# Shaping a minibinder to a putative DsbA-family isomerase

A tyrosine, flanked in sequence by an arginine and a glycine, sits on a β-strand of the target, a putative DsbA-family dithiol-disulfide isomerase. That strand and the nearby helices and loops form the site for a 63-residue minibinder. All structures here are computed, and every effect on binding is inferred from them rather than measured.

Target sequence: MVALRVDVWSDILCPWCYIGKRNFETALGEFPDRDRVEIRWHSFELDPGMDREPQQTLLERHHRDLGGTIDDARARLAMVSDLAAQAGLAYDLPNAVPVNSFDAHRLTKLGDATVHGDAVRERVMRAYTGERAVLTDPETLVRLGADAGIDAEAVRNMLSGTDFADAVRDDERLAARFGVSGVPTFVFGERYGISGGRPPGDFRRALEQLGSSDPTGATPSSSRP

Starting binder: MTEEEVKEEARKVIEEEGFDLDVDDLVSYYPFPDPKDPDTVRVAVYFKNGDFFYITLPRRRRR

Residues numbered up to 63 below belong to the binder, and those above 170 to the target. Initially, the binder's third strand pairs with the target's strand at Gly193, while binder Phe19, Leu21, Asp51 and Phe53 gather around the tyrosine, Tyr192. Each variant is compared with its parent, the best design so far.

## Isoleucine in place of Phe53

The binder with isoleucine in place of Phe53 is predicted to be a stronger hit than its parent. Both side chains pack against target Tyr192, so the visible differences lie elsewhere. Binder Phe19 gains contact with Leu210 and the backbone of Asp20 hydrogen-bonds to Gln209, while Tyr46 loses a bond to Gly179 and Gly50 loses one to Ser195. The smaller, β-branched isoleucine suits a strand and may let its neighbours settle closer to the target. This variant becomes the parent.

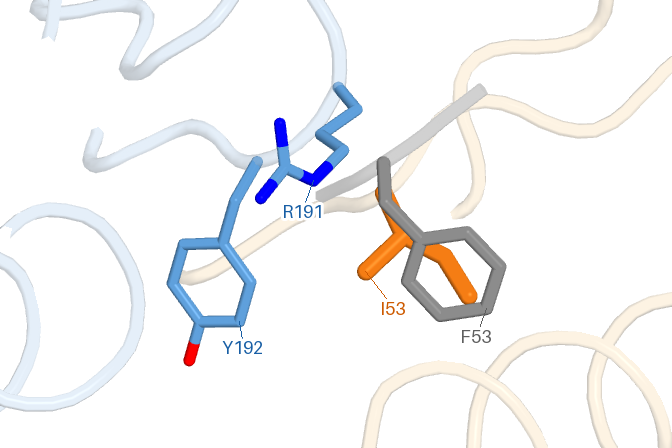
Isoleucine in place of Phe53 near Arg191 and Tyr192, with the old side chain gray, the new one orange and the target's residues blue. In every panel, a dashed line is a polar contact in that particular model; the discussion ignores those that don't recur across predictions.

## Tyrosine in place of Phe32, glutamine in place of Arg42

According to the structural model, tyrosine in place of Phe32 with glutamine in place of Arg42 greatly decreases binding. In its binder loop, Tyr32 bonds to the backbone of target Arg177 and packs there, keeping Gly179 but giving up Phe178. On the second strand, Gln42 only grazes Arg177 and lacks the arginine's bond to the Glu190 backbone. Either mutation could be responsible, and neither is kept.

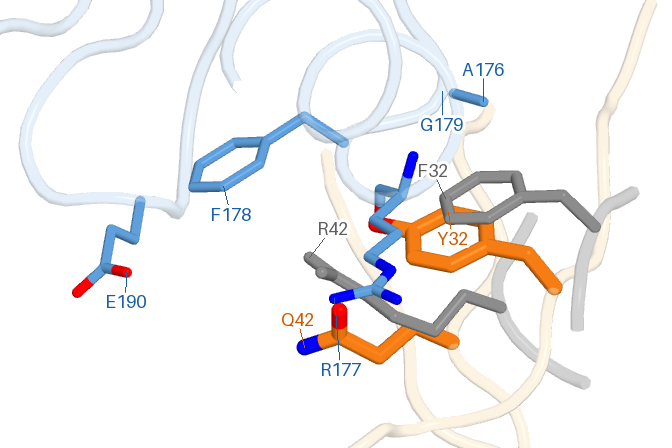
Tyrosine in place of Phe32 and glutamine in place of Arg42, with target Arg177, Phe178, Gly179 and Glu190.

## Arginine in place of Tyr54

Arginine in place of Tyr54 probably impairs binding severely, according to the prediction. The tyrosine, on the third strand, packs against target Phe178, Glu190 and Arg191 and bonds to the Phe178 backbone. Arginine adds bonds to the backbones of Arg177 and Glu190, but the binder shifts, and its residues 19, 32 and 42 lose contacts. Extra hydrogen bonds apparently cannot replace the fit of a flat ring.

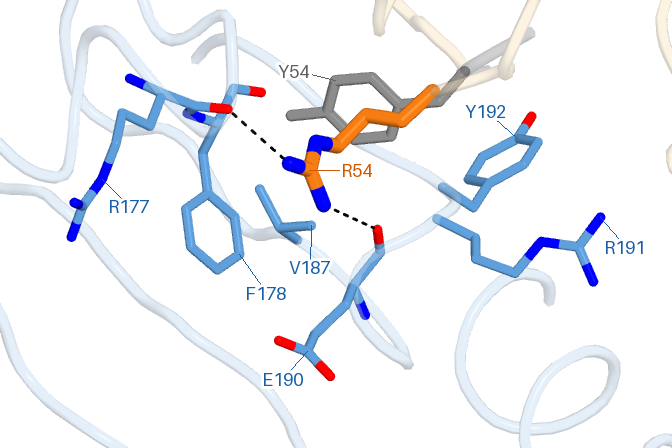
Arginine in place of Tyr54, with target Arg177, Phe178, Glu190 and Arg191.

## Threonine in place of Pro35, tryptophan in place of Phe52

Predicted affinity is reduced with threonine in place of Pro35 and tryptophan in place of Phe52. Loop position 35 only brushes target Arg177 either way. Trp52 keeps the packing on Thr185, Val187 and Gly193 and adds a hydrogen bond to Ser195. However, binder Gly50 loses its backbone pairing with Ser195, and Arg42 its bond to Glu190. The larger ring may disturb the paired strands, though the threonine's share is unknown.

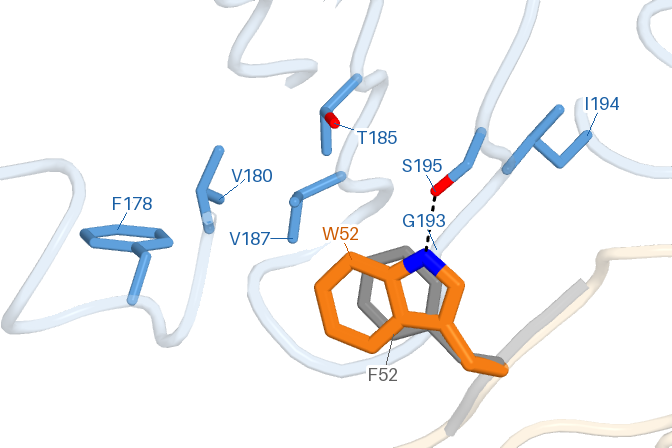
Tryptophan in place of Phe52, with target Thr185, Val187, Gly193 and Ser195.

## Leucine in place of Phe32, lysine in place of Ala44

The variant with leucine in place of Phe32 and lysine in place of Ala44 is expected to bind more tightly than the parent. Leu32 keeps contact with target Phe178 but leaves Gly179. On the second strand, where alanine makes no steady contact, Lys44 reaches Gly179, packing against it and bonding to its backbone. Binder Glu17 also gains packing on Arg191. The smaller leucine may make room for the lysine, but their contributions cannot be separated. Both are carried forward in the new parent.

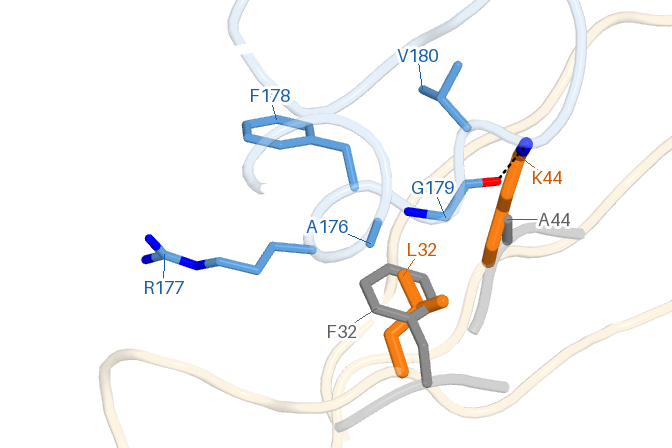
Leucine in place of Phe32 and lysine in place of Ala44, with target Phe178 and Gly179.

## Tyrosine in place of Phe19, arginine in place of Lys36

With tyrosine in place of Phe19 and arginine in place of Lys36, the binder underperforms its parent in the prediction. Phe19, in the loop after the first helix, packs on target Tyr192 and Leu210. Tyrosine keeps Tyr192 but exchanges Leu210 for Arg191 and Gln209. Arg36 only skims Arg177, and binder Gly50 loses a backbone bond to Arg198. This pair alone cannot show which mutation matters.

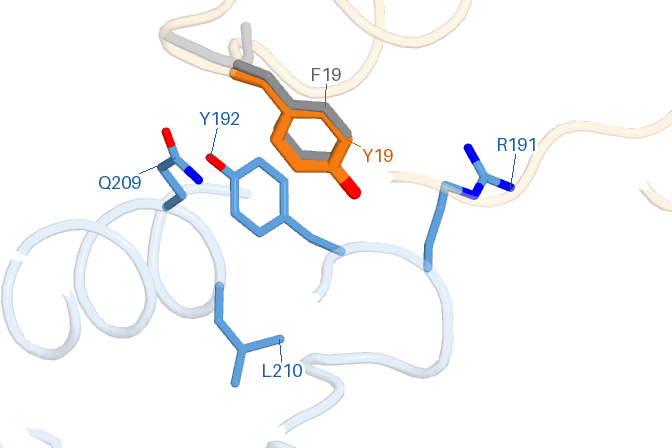
Tyrosine in place of Phe19, with target Arg191, Tyr192, Gln209 and Leu210.

## Arginine in place of Lys36

The binder with only arginine in place of Lys36 is modelled as a hit comparable to its parent. Neither side chain holds a steady target contact from this loop, and the charge is conserved. The mutation is not kept, and its neutrality points to Tyr19 as the cause of the preceding loss.

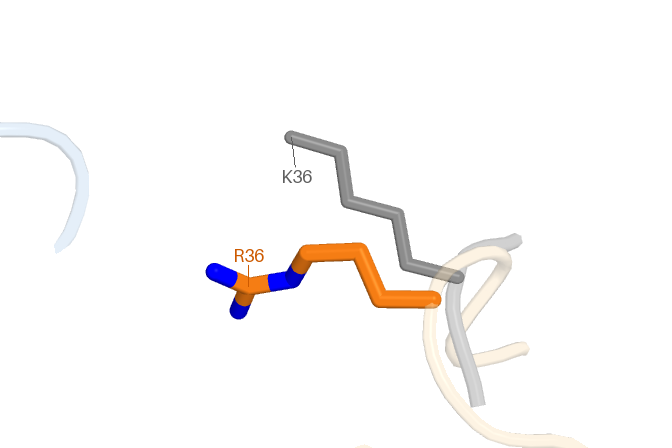
Arginine in place of Lys36, with no target residue close enough to be drawn.

## Tyrosine in place of Phe19

In the structural model, tyrosine in place of Phe19 decreases binding on its own. The ring again leaves target Leu210 for Arg191 and Gln209. New contacts from binder Val13, Glu17 and Asp34 do not compensate. A plausible reading is that the hydroxyl favors polar neighbours and draws the ring off a useful hydrophobic contact.

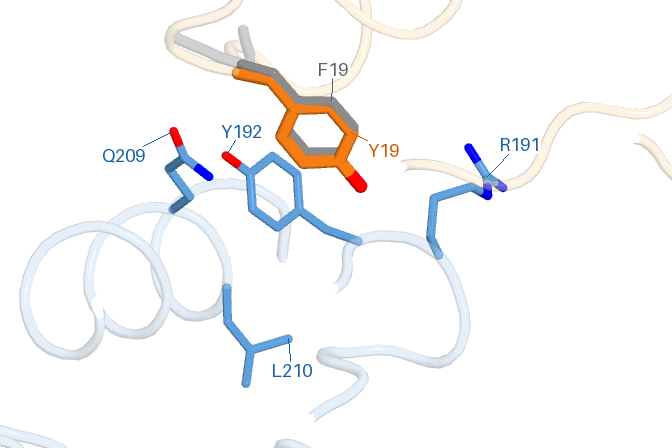
Tyrosine in place of Phe19 as a single mutation, with target Arg191, Tyr192, Gln209 and Leu210.

## Glutamine in place of Ile53

Glutamine in place of Ile53 is predicted to impair binding greatly. Isoleucine packs on target Tyr192, whereas glutamine makes only glancing contact with it and Arg191. Binder Phe19 loses Leu210 and Gly50 its bond to Arg198, although Asp20 gains a salt bridge with Arg205. Since phenylalanine and isoleucine both pack here, the position appears to need a nonpolar side chain.

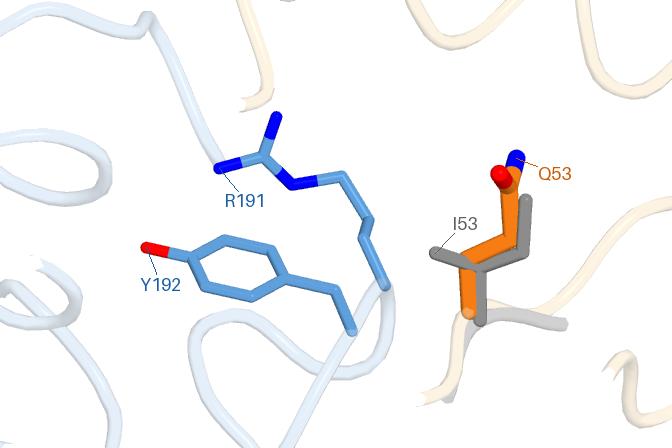
Glutamine in place of Ile53, with target Arg191 and Tyr192.

## Tyrosine in place of Phe19, asparagine in place of Asp34

Computed affinity falls with tyrosine in place of Phe19 and asparagine in place of Asp34. Loop position 34 has no steady target contact before or after. Tyr19 repeats its move away from target Leu210, while binder Lys44 loses packing on Gly179 and Gly50 its bond to Arg198. The tyrosine, already unfavorable alone, is enough to explain the result.

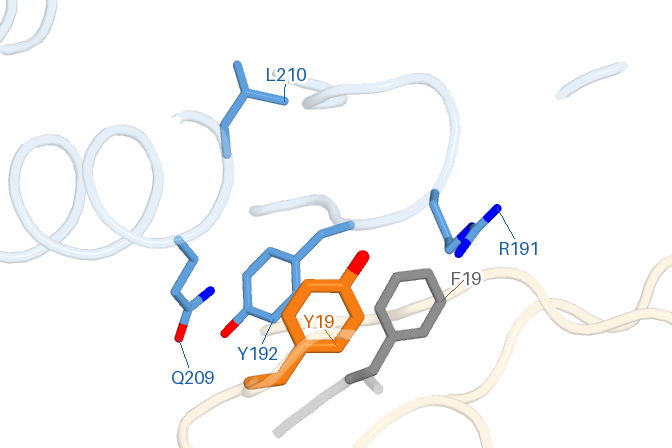
Tyrosine in place of Phe19 in the variant that also carries Asn34, with target Arg191, Tyr192, Gln209 and Leu210.

## Arginine in place of Leu21

The variant with arginine in place of Leu21 should, by prediction, bind far less tightly than the parent. From its loop, arginine still packs on target Tyr192 and even hydrogen-bonds to it, but binder Phe19 moves from Leu210 to Gln209. A long, charged side chain probably unsettles the nonpolar cluster around Tyr192.

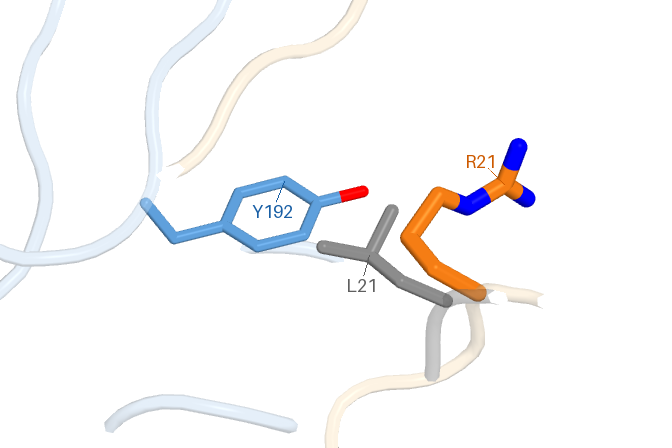
Arginine in place of Leu21, with target Tyr192.

## Isoleucine in place of Phe52, asparagine in place of Tyr54

With isoleucine in place of Phe52 and asparagine in place of Tyr54, the modelled binder falls far below its parent. In the parent, Phe52 covers target Thr185, Val187, Gly193 and Ile194, while Tyr54 covers Phe178, Val187 and Arg191. Both also pair with the target's strand through their backbones. The variant cannot be placed reliably on the target, which suggests that the rings help anchor it, without showing which matters more.

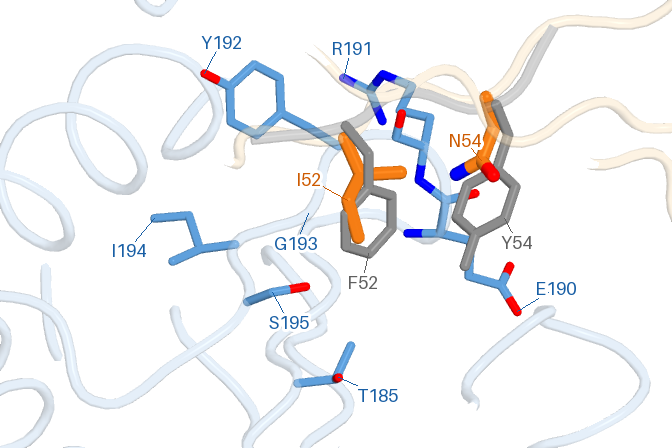
Isoleucine in place of Phe52 and asparagine in place of Tyr54, laid onto the parent's pose near target Thr185, Arg191, Gly193 and Ile194.

## Histidine in place of Phe19

The binder with histidine in place of Phe19 is predicted to be a much weaker hit than its parent. The packing on target Tyr192 and Leu210 disappears, histidine finds no steady partner, and the binder adopts a different pose. Taken with the tyrosine variants, this suggests that the ring must be nonpolar as well as aromatic.

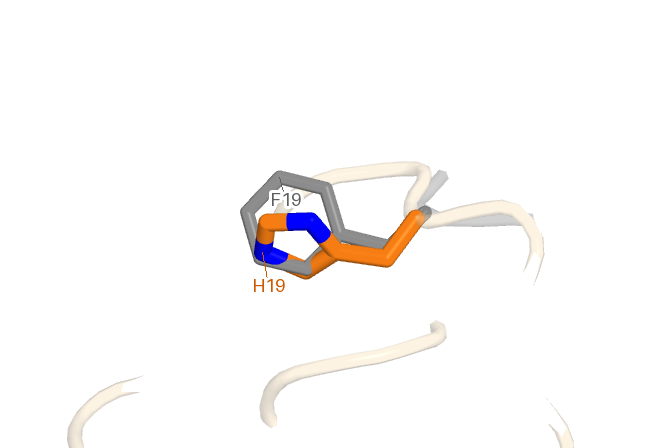
Histidine in place of Phe19, with the old binder laid onto the new pose and no target residue close enough to be drawn.

## Tryptophan in place of Arg42

The structural model indicates that tryptophan in place of Arg42 leaves binding essentially unaffected. In this parent, the arginine only brushes target Arg177 and Phe178. Tryptophan packs on Phe178, while binder Gly50 loses its bond to Arg198. These changes may offset each other, or both may matter little. The parent is retained.

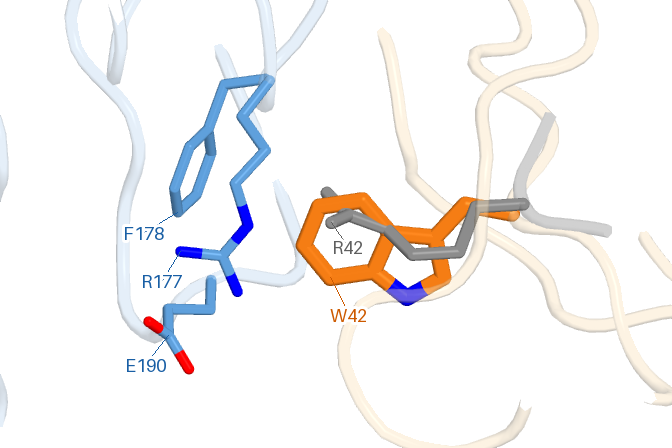
Tryptophan in place of Arg42, with target Arg177, Phe178 and Glu190.

## Tyrosine in place of Phe52

Tyrosine in place of Phe52 probably impairs binding, as modelled. The backbone pairing with target Gly193 survives, as does packing on Gly193 and Ile194, but contact with Thr185 and Val187 is lost. Like the tryptophan variant, this suggests that the patch suits phenylalanine better than a larger ring bearing a polar group.

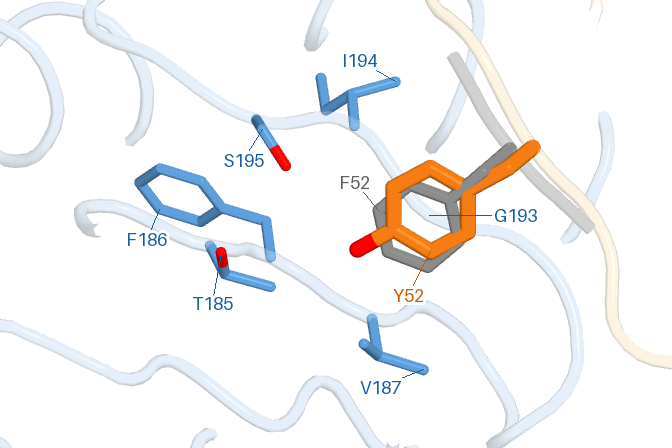
Tyrosine in place of Phe52, with target Thr185, Val187, Gly193 and Ile194.

## Tyrosine in place of Pro35

Predicted affinity is about unchanged with tyrosine in place of Pro35. The proline has no steady contact in this parent, while tyrosine reaches from the loop to pack on target Arg177. Binder Leu32 meanwhile loses Phe178, so one peripheral contact seems to replace another. The mutation is not kept.

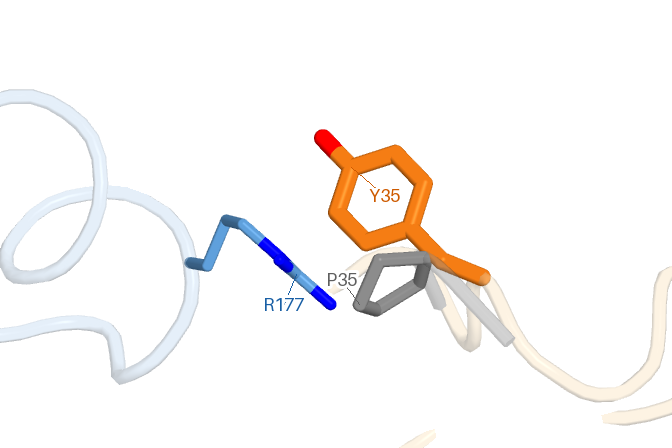
Tyrosine in place of Pro35, with target Arg177.

## Glutamine in place of Asn49

The variant with glutamine in place of Asn49 is expected to bind less tightly than the parent. Asn49, just before the third strand, bonds through its backbone to target Arg198, whereas glutamine hardly meets that residue. Because the lost bond comes from the backbone, the effect is probably indirect, perhaps a change in the loop's shape.

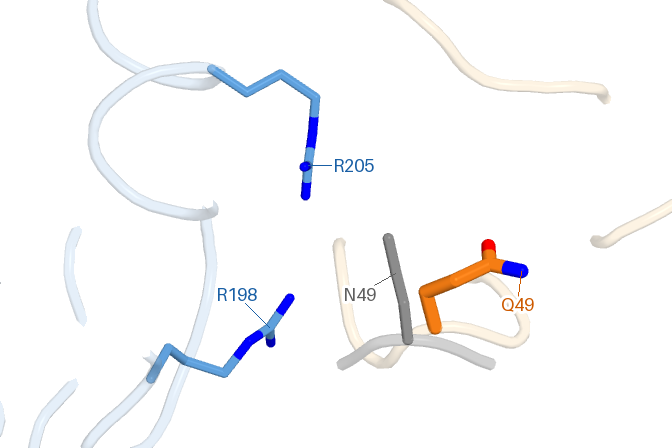
Glutamine in place of Asn49, with target Arg198 and Arg205.

## Asparagine in place of Lys44, tyrosine in place of Asn49

With asparagine in place of Lys44 and tyrosine in place of Asn49, the binder greatly underperforms its parent in the prediction. The shorter Asn44 still bonds to the backbone of target Gly179 but no longer packs there, and Tyr49 keeps the backbone bond to Arg198. Binder Phe19, Leu32 and Gly50 lose their respective contacts with Leu210, Phe178 and Arg198. The loosening is widespread and cannot be assigned to either mutation.

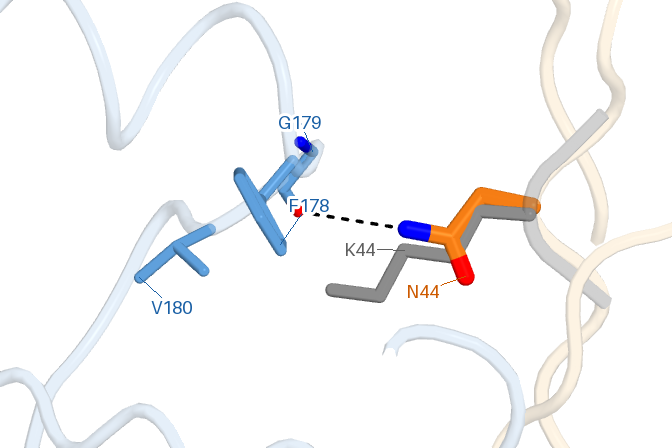
Asparagine in place of Lys44, with target Phe178, Gly179 and Val180.

## What the target wants from a binder

The best design carries isoleucine in place of Phe53, leucine in place of Phe32 and lysine in place of Ala44. It is predicted to bind far better than the starting binder, through a confidently modelled interface.

Final binder: MTEEEVKEEARKVIEEEGFDLDVDDLVSYYPLPDPKDPDTVRVKVYFKNGDFIYITLPRRRRR

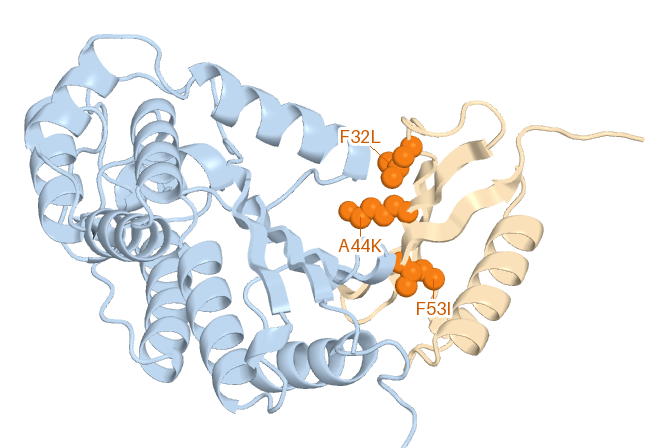
The whole final complex, with the target pale blue, the binder pale orange and the side chains that differ from the start as orange spheres.

The predictions favor a binder strand that pairs with target Arg191 and Gly193 and carries two rings: phenylalanine at position 52, over Thr185 and Val187, and tyrosine at 54, against Phe178. Around target Tyr192 they favor nonpolar side chains, with compact isoleucine at 53, leucine at 21 and a phenylalanine at 19 that also reaches Leu210.

At the margins, the models favor Leu32 and Lys44 as a pair beside target Phe178 and Gly179, and asparagine at 49 near Arg198. Binder Glu17 and Asp51 form salt bridges with Arg191 and Arg198, though their worth is untested. Positions 35, 36 and 42 each tolerate a substitution without gain.

Above all, the predictions argue against polar or charged groups at binder positions 19, 21 and 53, and against replacing the rings at 52 and 54, even when the replacement offers a new hydrogen bond.